# A nanobody on the active-site face of thioredoxin

The surface covered by this nanobody runs from the tryptophan beside thioredoxin's redox-active cysteines, across a neighbouring loop, to a helix bearing two basic side chains. The thioredoxin comes from the Terrabacteria group of bacteria. All structures and binding effects described here were computed, and none was measured.

Target: MLKAYEGQDFNEVIGQDRFVLVDFFATWCGPCKMLMPQLEALSEEQKDVPMVKVDIDNYRALAKETYGITSVPTLVLFKDGVEVGRQSGFAPKENVWKWIQSFK

Starting binder: QVQLVESGGRLVQTGGSLRLSCAASGDTSSIGLMGWFRQAPGKEREFVAAIDWSTDKTYYADSVAGRFTISRDNAKNTVALQMNSLKPEDTAIYYCAALLDRYNAIDWDYWGQGTQVTVSS

The predicted pose of the binder on its target:
């Protein structure tokens, strides 16, 4: 399940499992809308990696100041609460999964 | 370069309506999105609405969906924001903004000077 971030303690969100994927997006972003169903499907197929979406217009300081997000969509992968990689732009779920697997 | 000039901000009563206008000039050929942001005193700037310059697809923040309508006049390079059912929470400086079509940057490329909207009870 791709869960919307609602302002909880972000350190607890990214530390909830060994791997957590975060999708930084905006509602006006076309590639974000293409990516969303890919991540919904992936999150149902691979339940061992929690997936969270963050609307950058609702959480600008978190996106811009804390994580240096400059474009959308940006996927950030956390391992044990620490960022290990990021990718910008659309990718199909198969490529996203392959990328996540490369950190295991 | 793109220059954006907003107009139409004023004092209105709760439940009232107001139309904002934004005229774009300069090299507008690269615009992907035009839109509106707003900033209330002591708060961060927030997204309000956008329109895709090529497809006319529209986007709205949840807080204004169903009350605000963004539209454009291609002949005049003008974007309008029709604001209905205004609430005191809509009080802010409203900024017109443009994002170039090949970037999905979270900071938009061009900004107007802003126009003040005040909604009284």
């Amino acid at each position: 399940m791709l869960k919307a971030y609602e302002g909880q303690d972000f350190n607890e969100v990214i530390g909830q499992d060994r791997f957590v994927l975060v999708d930084f997006f905006a509602t006006w972003c076309g590639p974000c809308k293409m990516l969303m169903p890919q991540l919904e499907a992936l999150s149902e197929e691979q339940k061992d990696v929690p997936m969270v979406k963050v609307d950058i217009d609702n959480y600008r300081a978190l996106a811009k100041e804390t994580y240096g997000i400059t474009s959308v969509p940006t996927l950030v992968l956390f391992k044990d609460g620490v960022e290990v990689g990021r990718q910008s732009g659309f990718a199909p779920k198969e490529n996203v999964w392959k990328w996540i697997q490369s950190f295991k | 370069q793109v220059q954006l000039v907003e107009s139409g901000g004023r004092l209105v009563q709760t439940g009232g309506s107001l139309r904002l206008s934004c005229a774009a000039s300069g090299d507008t050929s690269s615009i992907g999105l035009m839109g509106w942001f707003r900033q209330a005193p002591g708060k961060e700037r927030e997204f309000v609405a956008a329109i895709d310059w090529s497809t006319d697809k529209t986007y709205y923040a949840d807080s204004v969906a169903g009350r605000f309508t963004i539209s454009r006049d291609n002949a005049k390079n003008t974007v309008a924001l029709q604001m209905n059912s205004l609430k005191p929470e809509d009080t802010a400086i409203y900024y017109c903004a443009a994002l170039l079509d090949r970037y999905n940057a979270i900071d938009w490329d061009y900004w107007g000077q802003g126009t003040q909207v005040t909604v009284s009870s």

Residues are numbered sequentially along each chain, without an antibody numbering scheme. At the start, binder residues L33, F47, Y59, L99 and W108 surrounded target W28, while CDR3 residues N104, I106 and D107 reached the rest of the site. Every mutation was made in the binder, on the best design so far.

## Trial 1: S54->R + N104->Y + A105->S

In CDR2, S54 had no steady target contact. In CDR3, N104 lay against target P31 and V72, with a hydrogen bond between its backbone and that of V72, while A105 grazed W28, T70 and S71. The variant was predicted to come out ahead of the starting binder and was carried forward.

Y104 kept the old contacts and added target W28 and C29, whereas R54 and S105 gained none. An aromatic ring covering this nonpolar patch was the likeliest cause, although no variant isolated it.

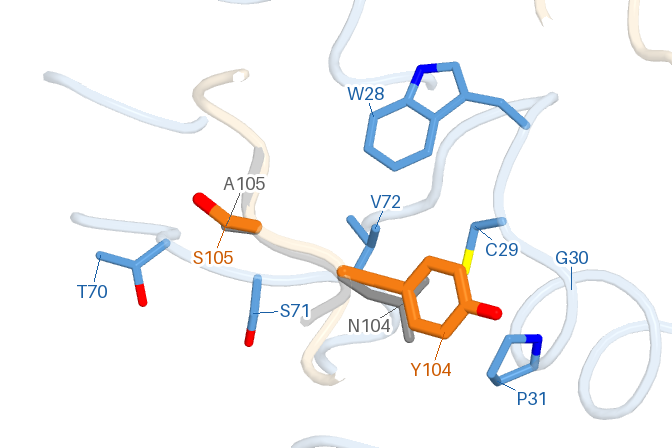
N104->Y + A105->S near target W28, C29, P31 and V72, with old side chains in gray, new ones in orange and target residues in blue. Each close-up shows one of several predicted models, with close polar atoms joined by dashes; a bond that most other predictions lack is treated as absent in the text.

## Trial 2: Y59->Q + Y103->R + D107->F

Y59 in CDR2 rested on target T27, W28 and K33, Y103 brushed S71 and V72, and D107 formed salt bridges with R60 and K64. With these mutations, predicted affinity fell steeply.

Q59 lost T27, R103 made no lasting contact, and F107 lay against target I56, R60, A63 and K64 without balancing any charge. The binder shifted, drawing Y104 off W28 and C29 and rearranging the framework contacts. Losing the salt bridges probably contributed.

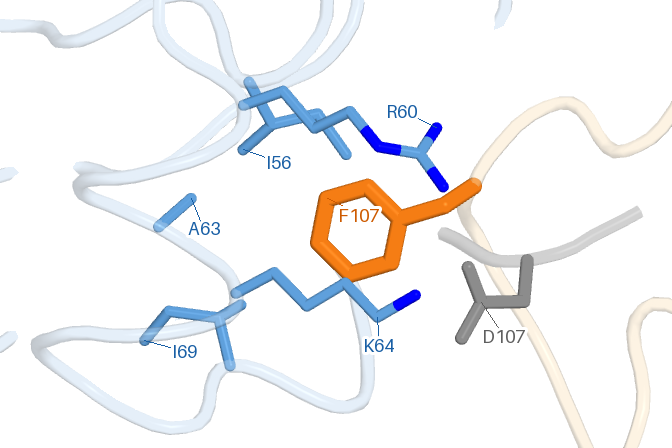
D107->F beside target I56, R60, A63 and K64.

## Trial 3: Y104->M + S105->Y + I106->F

Y104 covered the target's W28 patch and S105 touched lightly. I106 nestled among target I56, K64, I69, T70 and S71, its backbone hydrogen-bonded to R60 and to the backbone of T70. The modelled hold on the target became far weaker.

No reliable pose emerged. Removing one ring while crowding two others into the loop may have spoiled its fit.

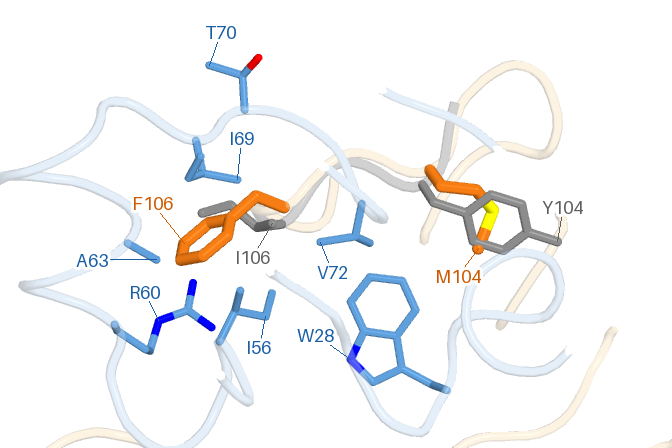
Y104->M + I106->F with target W28, I56, I69 and V72.

## Trial 4: M34->I + K57->I + L99->N + Y103->N

M34 in CDR1 and K57 in CDR2 had no steady partners. In CDR3, L99 leaned on target W28 and Y103 skimmed S71 and V72. This combination improved predicted binding and became the best design so far.

Both isoleucines stayed off the target, N99 only grazed W28, and N103 brushed S71. Binder D107 gained packing against target K64, but the contacts did little to explain the gain or assign it to one mutation.

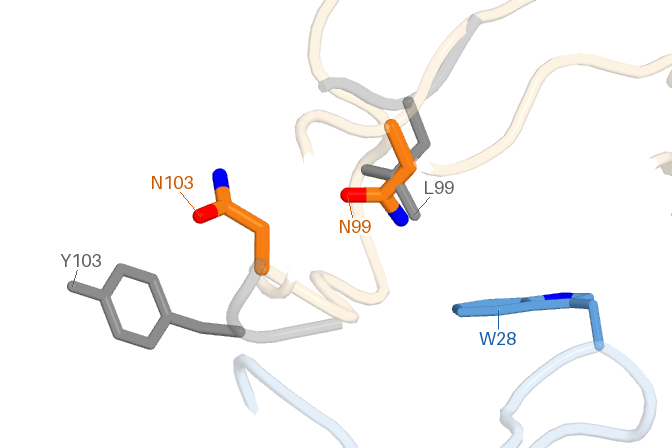
L99->N + Y103->N with target W28.

## Trial 5: G32->F

G32 in CDR1 made no lasting contact with the target. Compared with the best design so far, G32->F produced tighter computed binding and was kept.

F32 found no target partner either. Replacing a flexible glycine may have steadied the loop next to binder L33, but that was only an inference.

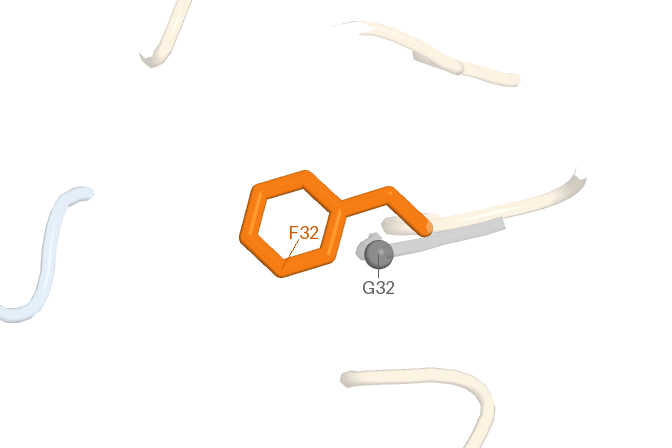
G32->F, with no target residue near enough to draw.

## Trial 6: S105->T + I106->V + D107->E

S105 lay at the edge of target W28, T70 and S71, I106 filled the hollow by I56 and I69, and D107 paired with R60 and K64. Although chemically conservative, the set was predicted to fall far behind the best design so far.

T105 touched as lightly as serine, and E107 kept the salt bridges. V106, one carbon shorter, lost the K64 contact and the backbone hydrogen bond to R60, suggesting that the hollow demanded a close fit.

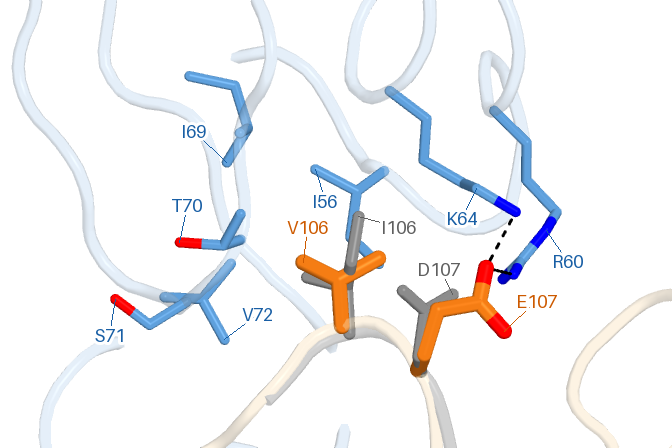
I106->V + D107->E among target I56, R60, K64 and I69.

## Trial 7: Y59->H + S105->N + I106->V

Y59 spanned target T27, W28 and K33, S105 made glancing contacts, and I106 reached from I56 to K64. Expected affinity dropped sharply in the binder carrying these mutations.

H59 stayed on W28 and hydrogen-bonded to K33 but left T27, while N105 added nothing. V106 again lost K64 and R60. The repeated loss cast suspicion on valine, though it was never tried alone.

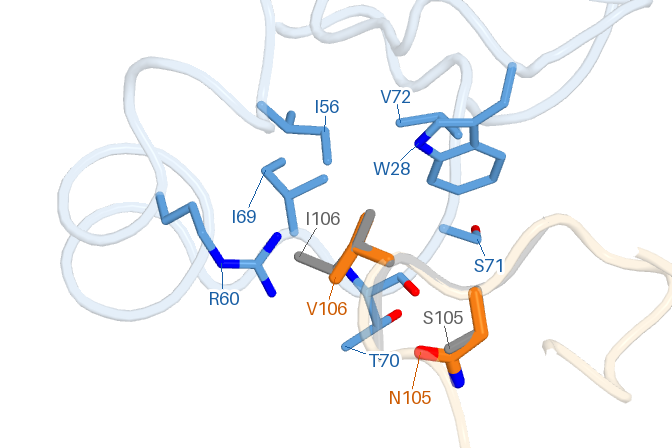
S105->N + I106->V near target I56, R60, I69 and T70.

## Trial 8: D56->G + N99->G + R102->E

Binder D56 and R102 had no steady target contacts, and N99 just reached W28. With this set, the target was predicted to be held more weakly.

None of the new residues engaged the target, although binder S105 gained a hydrogen bond to the T70 backbone. The glycines may have loosened their loops, or the charge changes may have mattered; the contacts did not settle it.

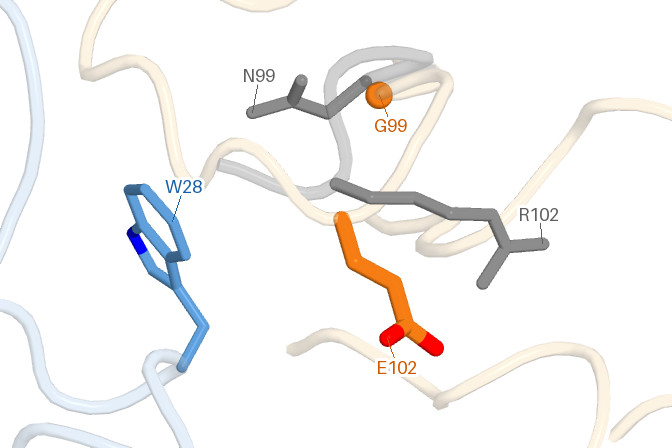
N99->G + R102->E with target W28.

## Trial 9: N103->H

N103 sat at the rim of the interface, brushing target S71 and V72. Histidine here worsened predicted binding.

H103 made the same faint contacts, which left the loss unexplained. An effect on the shape of CDR3 was one possibility.

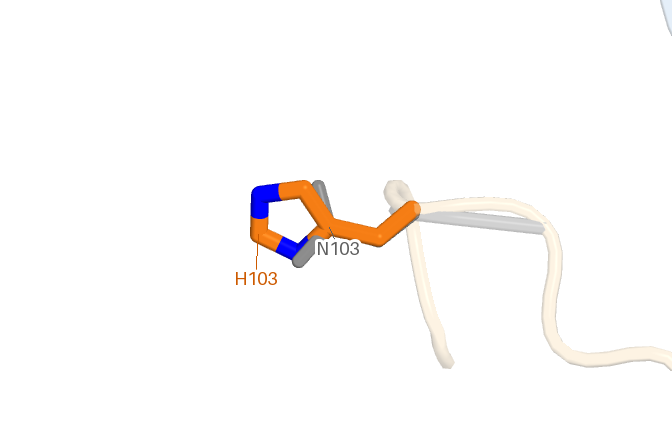
N103->H, with no target residue within drawing range.

## Trial 10: L33->M + I106->E + D107->W

L33 in CDR1 pressed on target W28, I106 occupied the hollow, and D107 met the basic pair R60 and K64. Against the best design so far, the variant gave much looser computed binding.

It could not be placed with confidence. Putting a carboxylate into a largely nonpolar hollow while removing the one that faced the positive charges was plausibly costly on both counts.

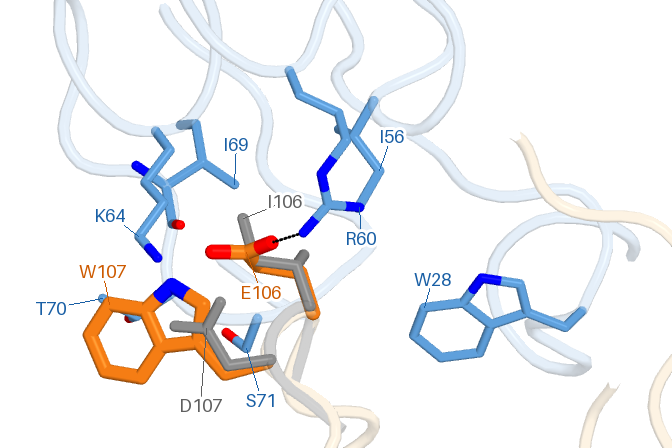
I106->E + D107->W with target I56, R60, K64 and I69.

## Trial 11: A50->W + N103->L + I106->W

A50 in CDR2 lay just within reach of target W28, N103 skimmed S71 and V72, and I106 was seated against I56 and I69. The variant was predicted to trail the best design so far by a wide margin.

Its binding geometry was uncertain. Tryptophan may have been too bulky at position 50, position 106 or both.

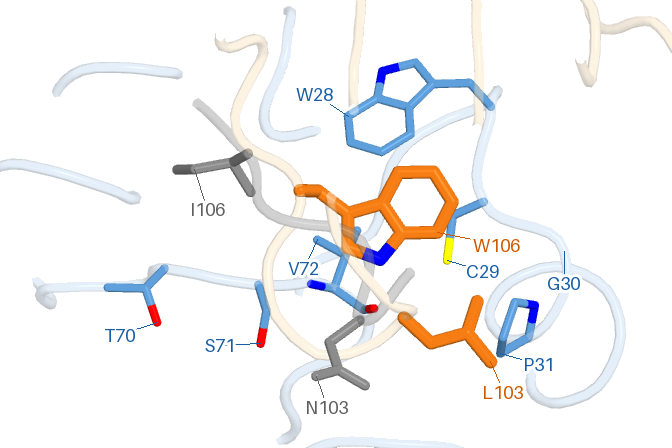
N103->L + I106->W laid onto the earlier design's pose, with target W28, T70, S71 and V72.

## Trial 12: L33->I + A50->N + Y104->R

L33 and, more faintly, A50 touched target W28, while Y104 covered W28, C29, P31 and V72. Modelled affinity fell greatly with these substitutions.

No dependable pose was found. All three altered the surroundings of W28, and charged arginine was probably a poor substitute for a ring on that nonpolar surface.

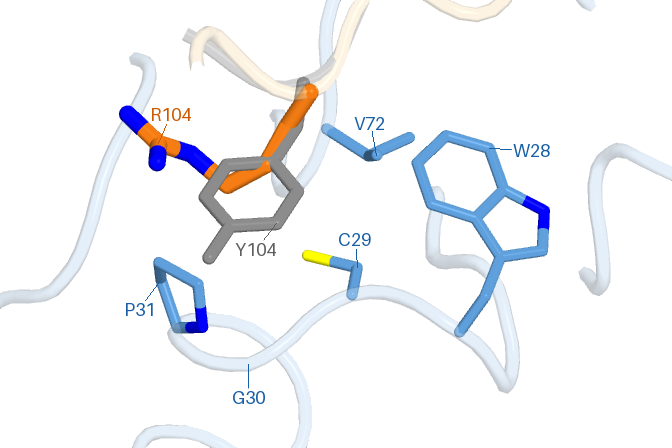
Y104->R beside target W28, C29, P31 and V72.

## Trial 13: D107->N

D107 formed salt bridges with target R60 and K64. With asparagine in its place, the predicted grip on the target weakened.

N107 retained only a hydrogen bond to K64. Because the two side chains are nearly the same size, this single mutation pointed to the value of the negative charge itself.

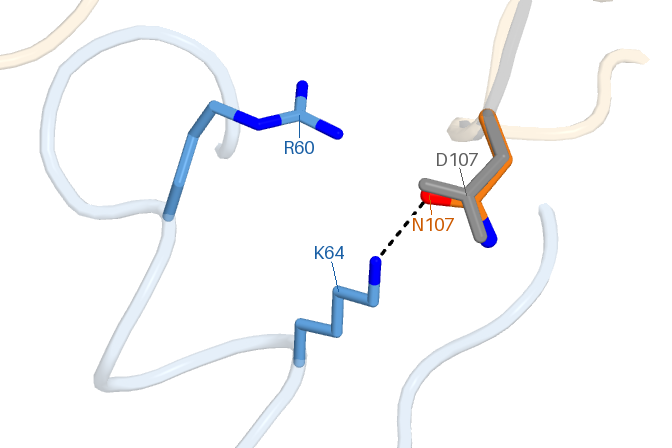
D107->N facing target R60 and K64.

## Trial 14: N103->Q

N103 had only passing contact with target S71 and V72. Lengthening it to glutamine greatly worsened computed binding.

Q103 touched the same residues just as lightly, so the contacts offered no explanation. Asparagine may have suited the loop's conformation; size alone seemed insufficient, since earlier designs had accommodated tyrosine here.

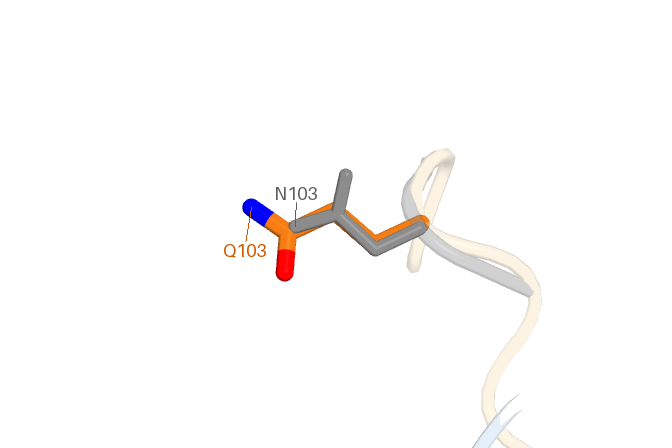
N103->Q, with no target residue close enough to show.

## Trial 15: N103->D + S105->G + D107->N + W108->L

N103 and S105 skirted the target loop around S71, D107 paired with R60 and K64, and W108 lay against W28. Together the mutations produced far looser predicted binding than the best design so far.

The model yielded no trustworthy pose. D107->N had been costly alone, and a smaller residue against W28 or a more flexible loop may have deepened the loss.

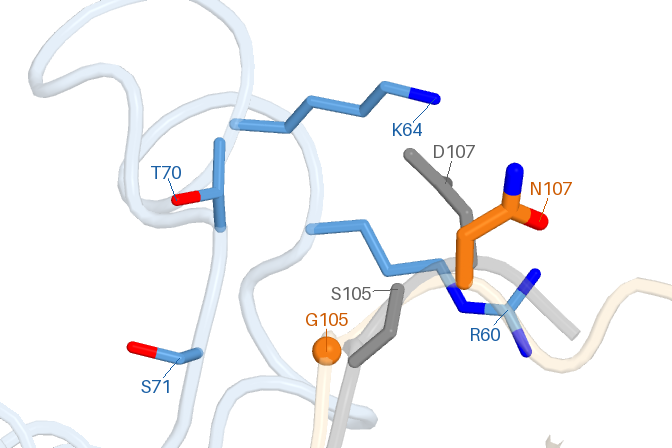
S105->G + D107->N near target R60, K64, T70 and S71.

## Trial 16: L33->F + A50->P + Y104->S

L33 and Y104 both rested on target W28, with A50 at its fringe. This variant was expected to finish well behind the best design so far.

Its placement was unresolved. Serine was presumably too small to cover what tyrosine had, and proline may have distorted the strand leading into CDR2.

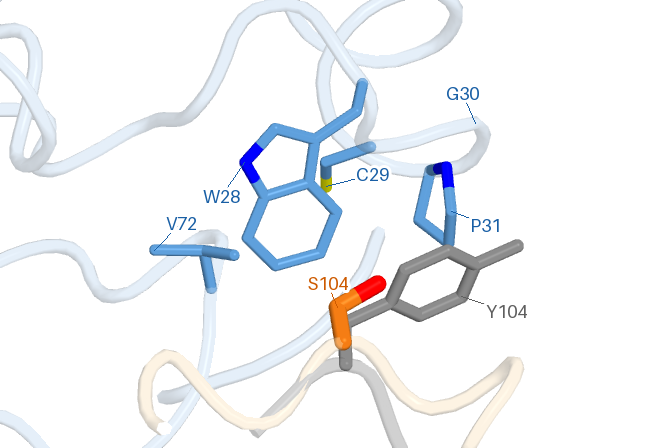
Y104->S with target W28, C29, P31 and V72.

## Trial 17: S105->D

S105 made light contact with target W28, T70 and S71. When the binder carried aspartate instead, predicted affinity declined.

D105 touched the same residues, but neighbouring I106 lost its packing against target K64. A carboxylate with no positive partner may have nudged the loop out of position.

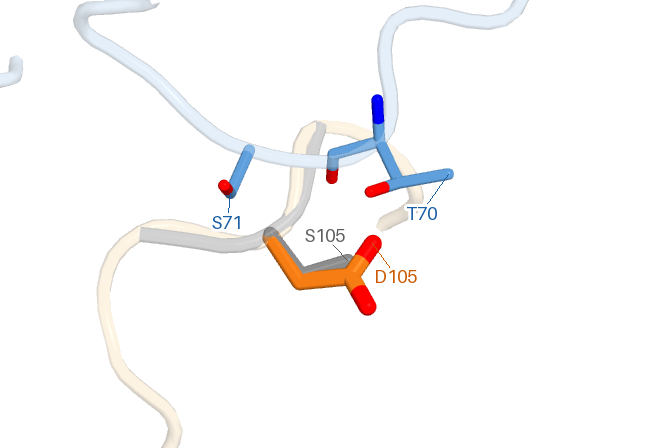
S105->D next to target T70 and S71.

## Trial 18: L33->E + N99->L + R102->I + N103->H

L33 packed against target W28, N99 grazed it, R102 had no steady partner, and N103 brushed S71 and V72. The target was predicted to be held about equally tightly, and the set was not adopted.

E33 drew back from W28 as L99 regained its packing there; I102 and H103 added no contacts. Since N103->H alone had been unfavorable, something apparently compensated. The two leucine positions may have been partly interchangeable in covering W28.

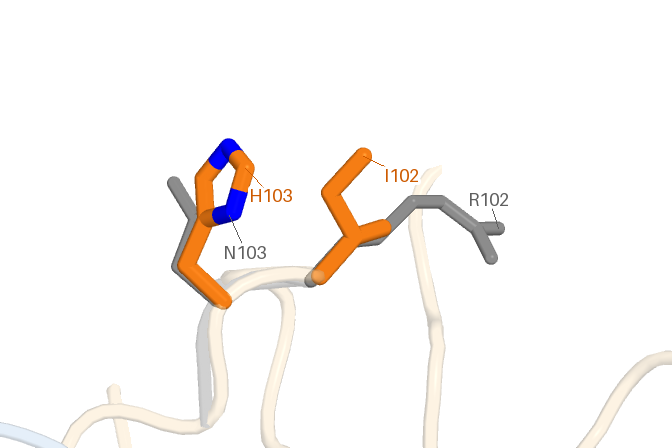
R102->I + N103->H, with no target residue near enough to appear.

## Trial 19: Y59->S

Y59 lay across target T27, W28 and K33. Serine left modelled binding about the same and was not carried forward.

S59 still touched W28 and formed hydrogen bonds to K33 and the T27 backbone, which may have offset the missing ring. This suggested that the losses in trials 2 and 7 could have arisen from the accompanying mutations.

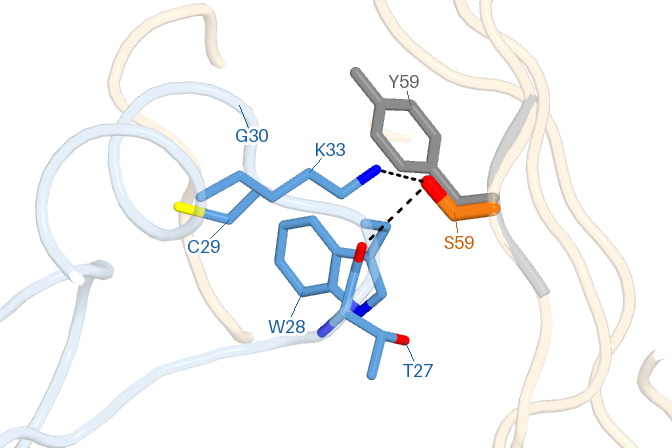
Y59->S beside target T27, W28 and K33.

## The final design

The best design overall was that of trial 5, combining G32->F + M34->I + S54->R + K57->I + L99->N + Y103->N + N104->Y + A105->S. It was predicted to bind far better than the starting nanobody, with a confidently modelled interface.

Final binder: QVQLVESGGRLVQTGGSLRLSCAASGDTSSIFLIGWFRQAPGKEREFVAAIDWRTDITYYADSVAGRFTISRDNAKNTVALQMNSLKPEDTAIYYCAANLDRNYSIDWDYWGQGTQVTVSS

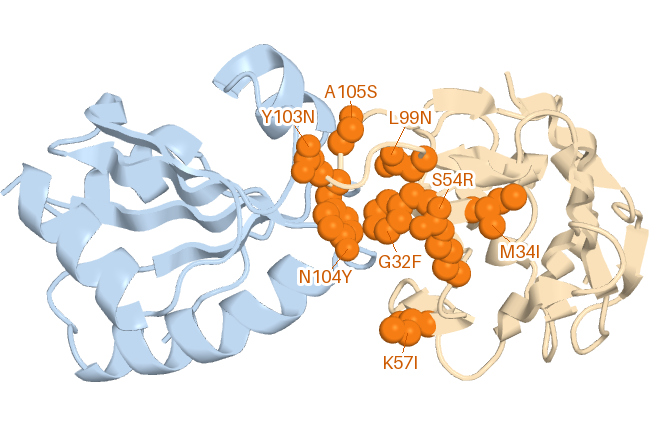
The whole final complex, with the target in pale blue, the binder in pale orange and side chains that differ from the start as orange spheres.

## What this target wants from a binder

The predictions favored nonpolar cover for target W28, supplied by binder L33, F47, Y59, Y104 and W108. CDR3 carried the rest of the interface: an aromatic ring at 104 over C29, P31 and V72, isoleucine at 106 in the hollow by I56 and I69, and aspartate at 107 facing R60 and K64. Backbone hydrogen bonds from 104 and 106 secured this loop to target V72 and T70. The preference for charge at 107 was tested alone, whereas those at 104 and 106 rested on combined mutations.

Residues with little or no contact also mattered, with the predictions favoring phenylalanine over glycine at 32, asparagine over histidine or glutamine at 103, and serine over aspartate at 105. Position 59 accepted either tyrosine or a small hydrogen-bonding serine. The changes to avoid were removing the charge at 107, giving up the ring at 104, and shrinking, enlarging or charging the side chain at 106.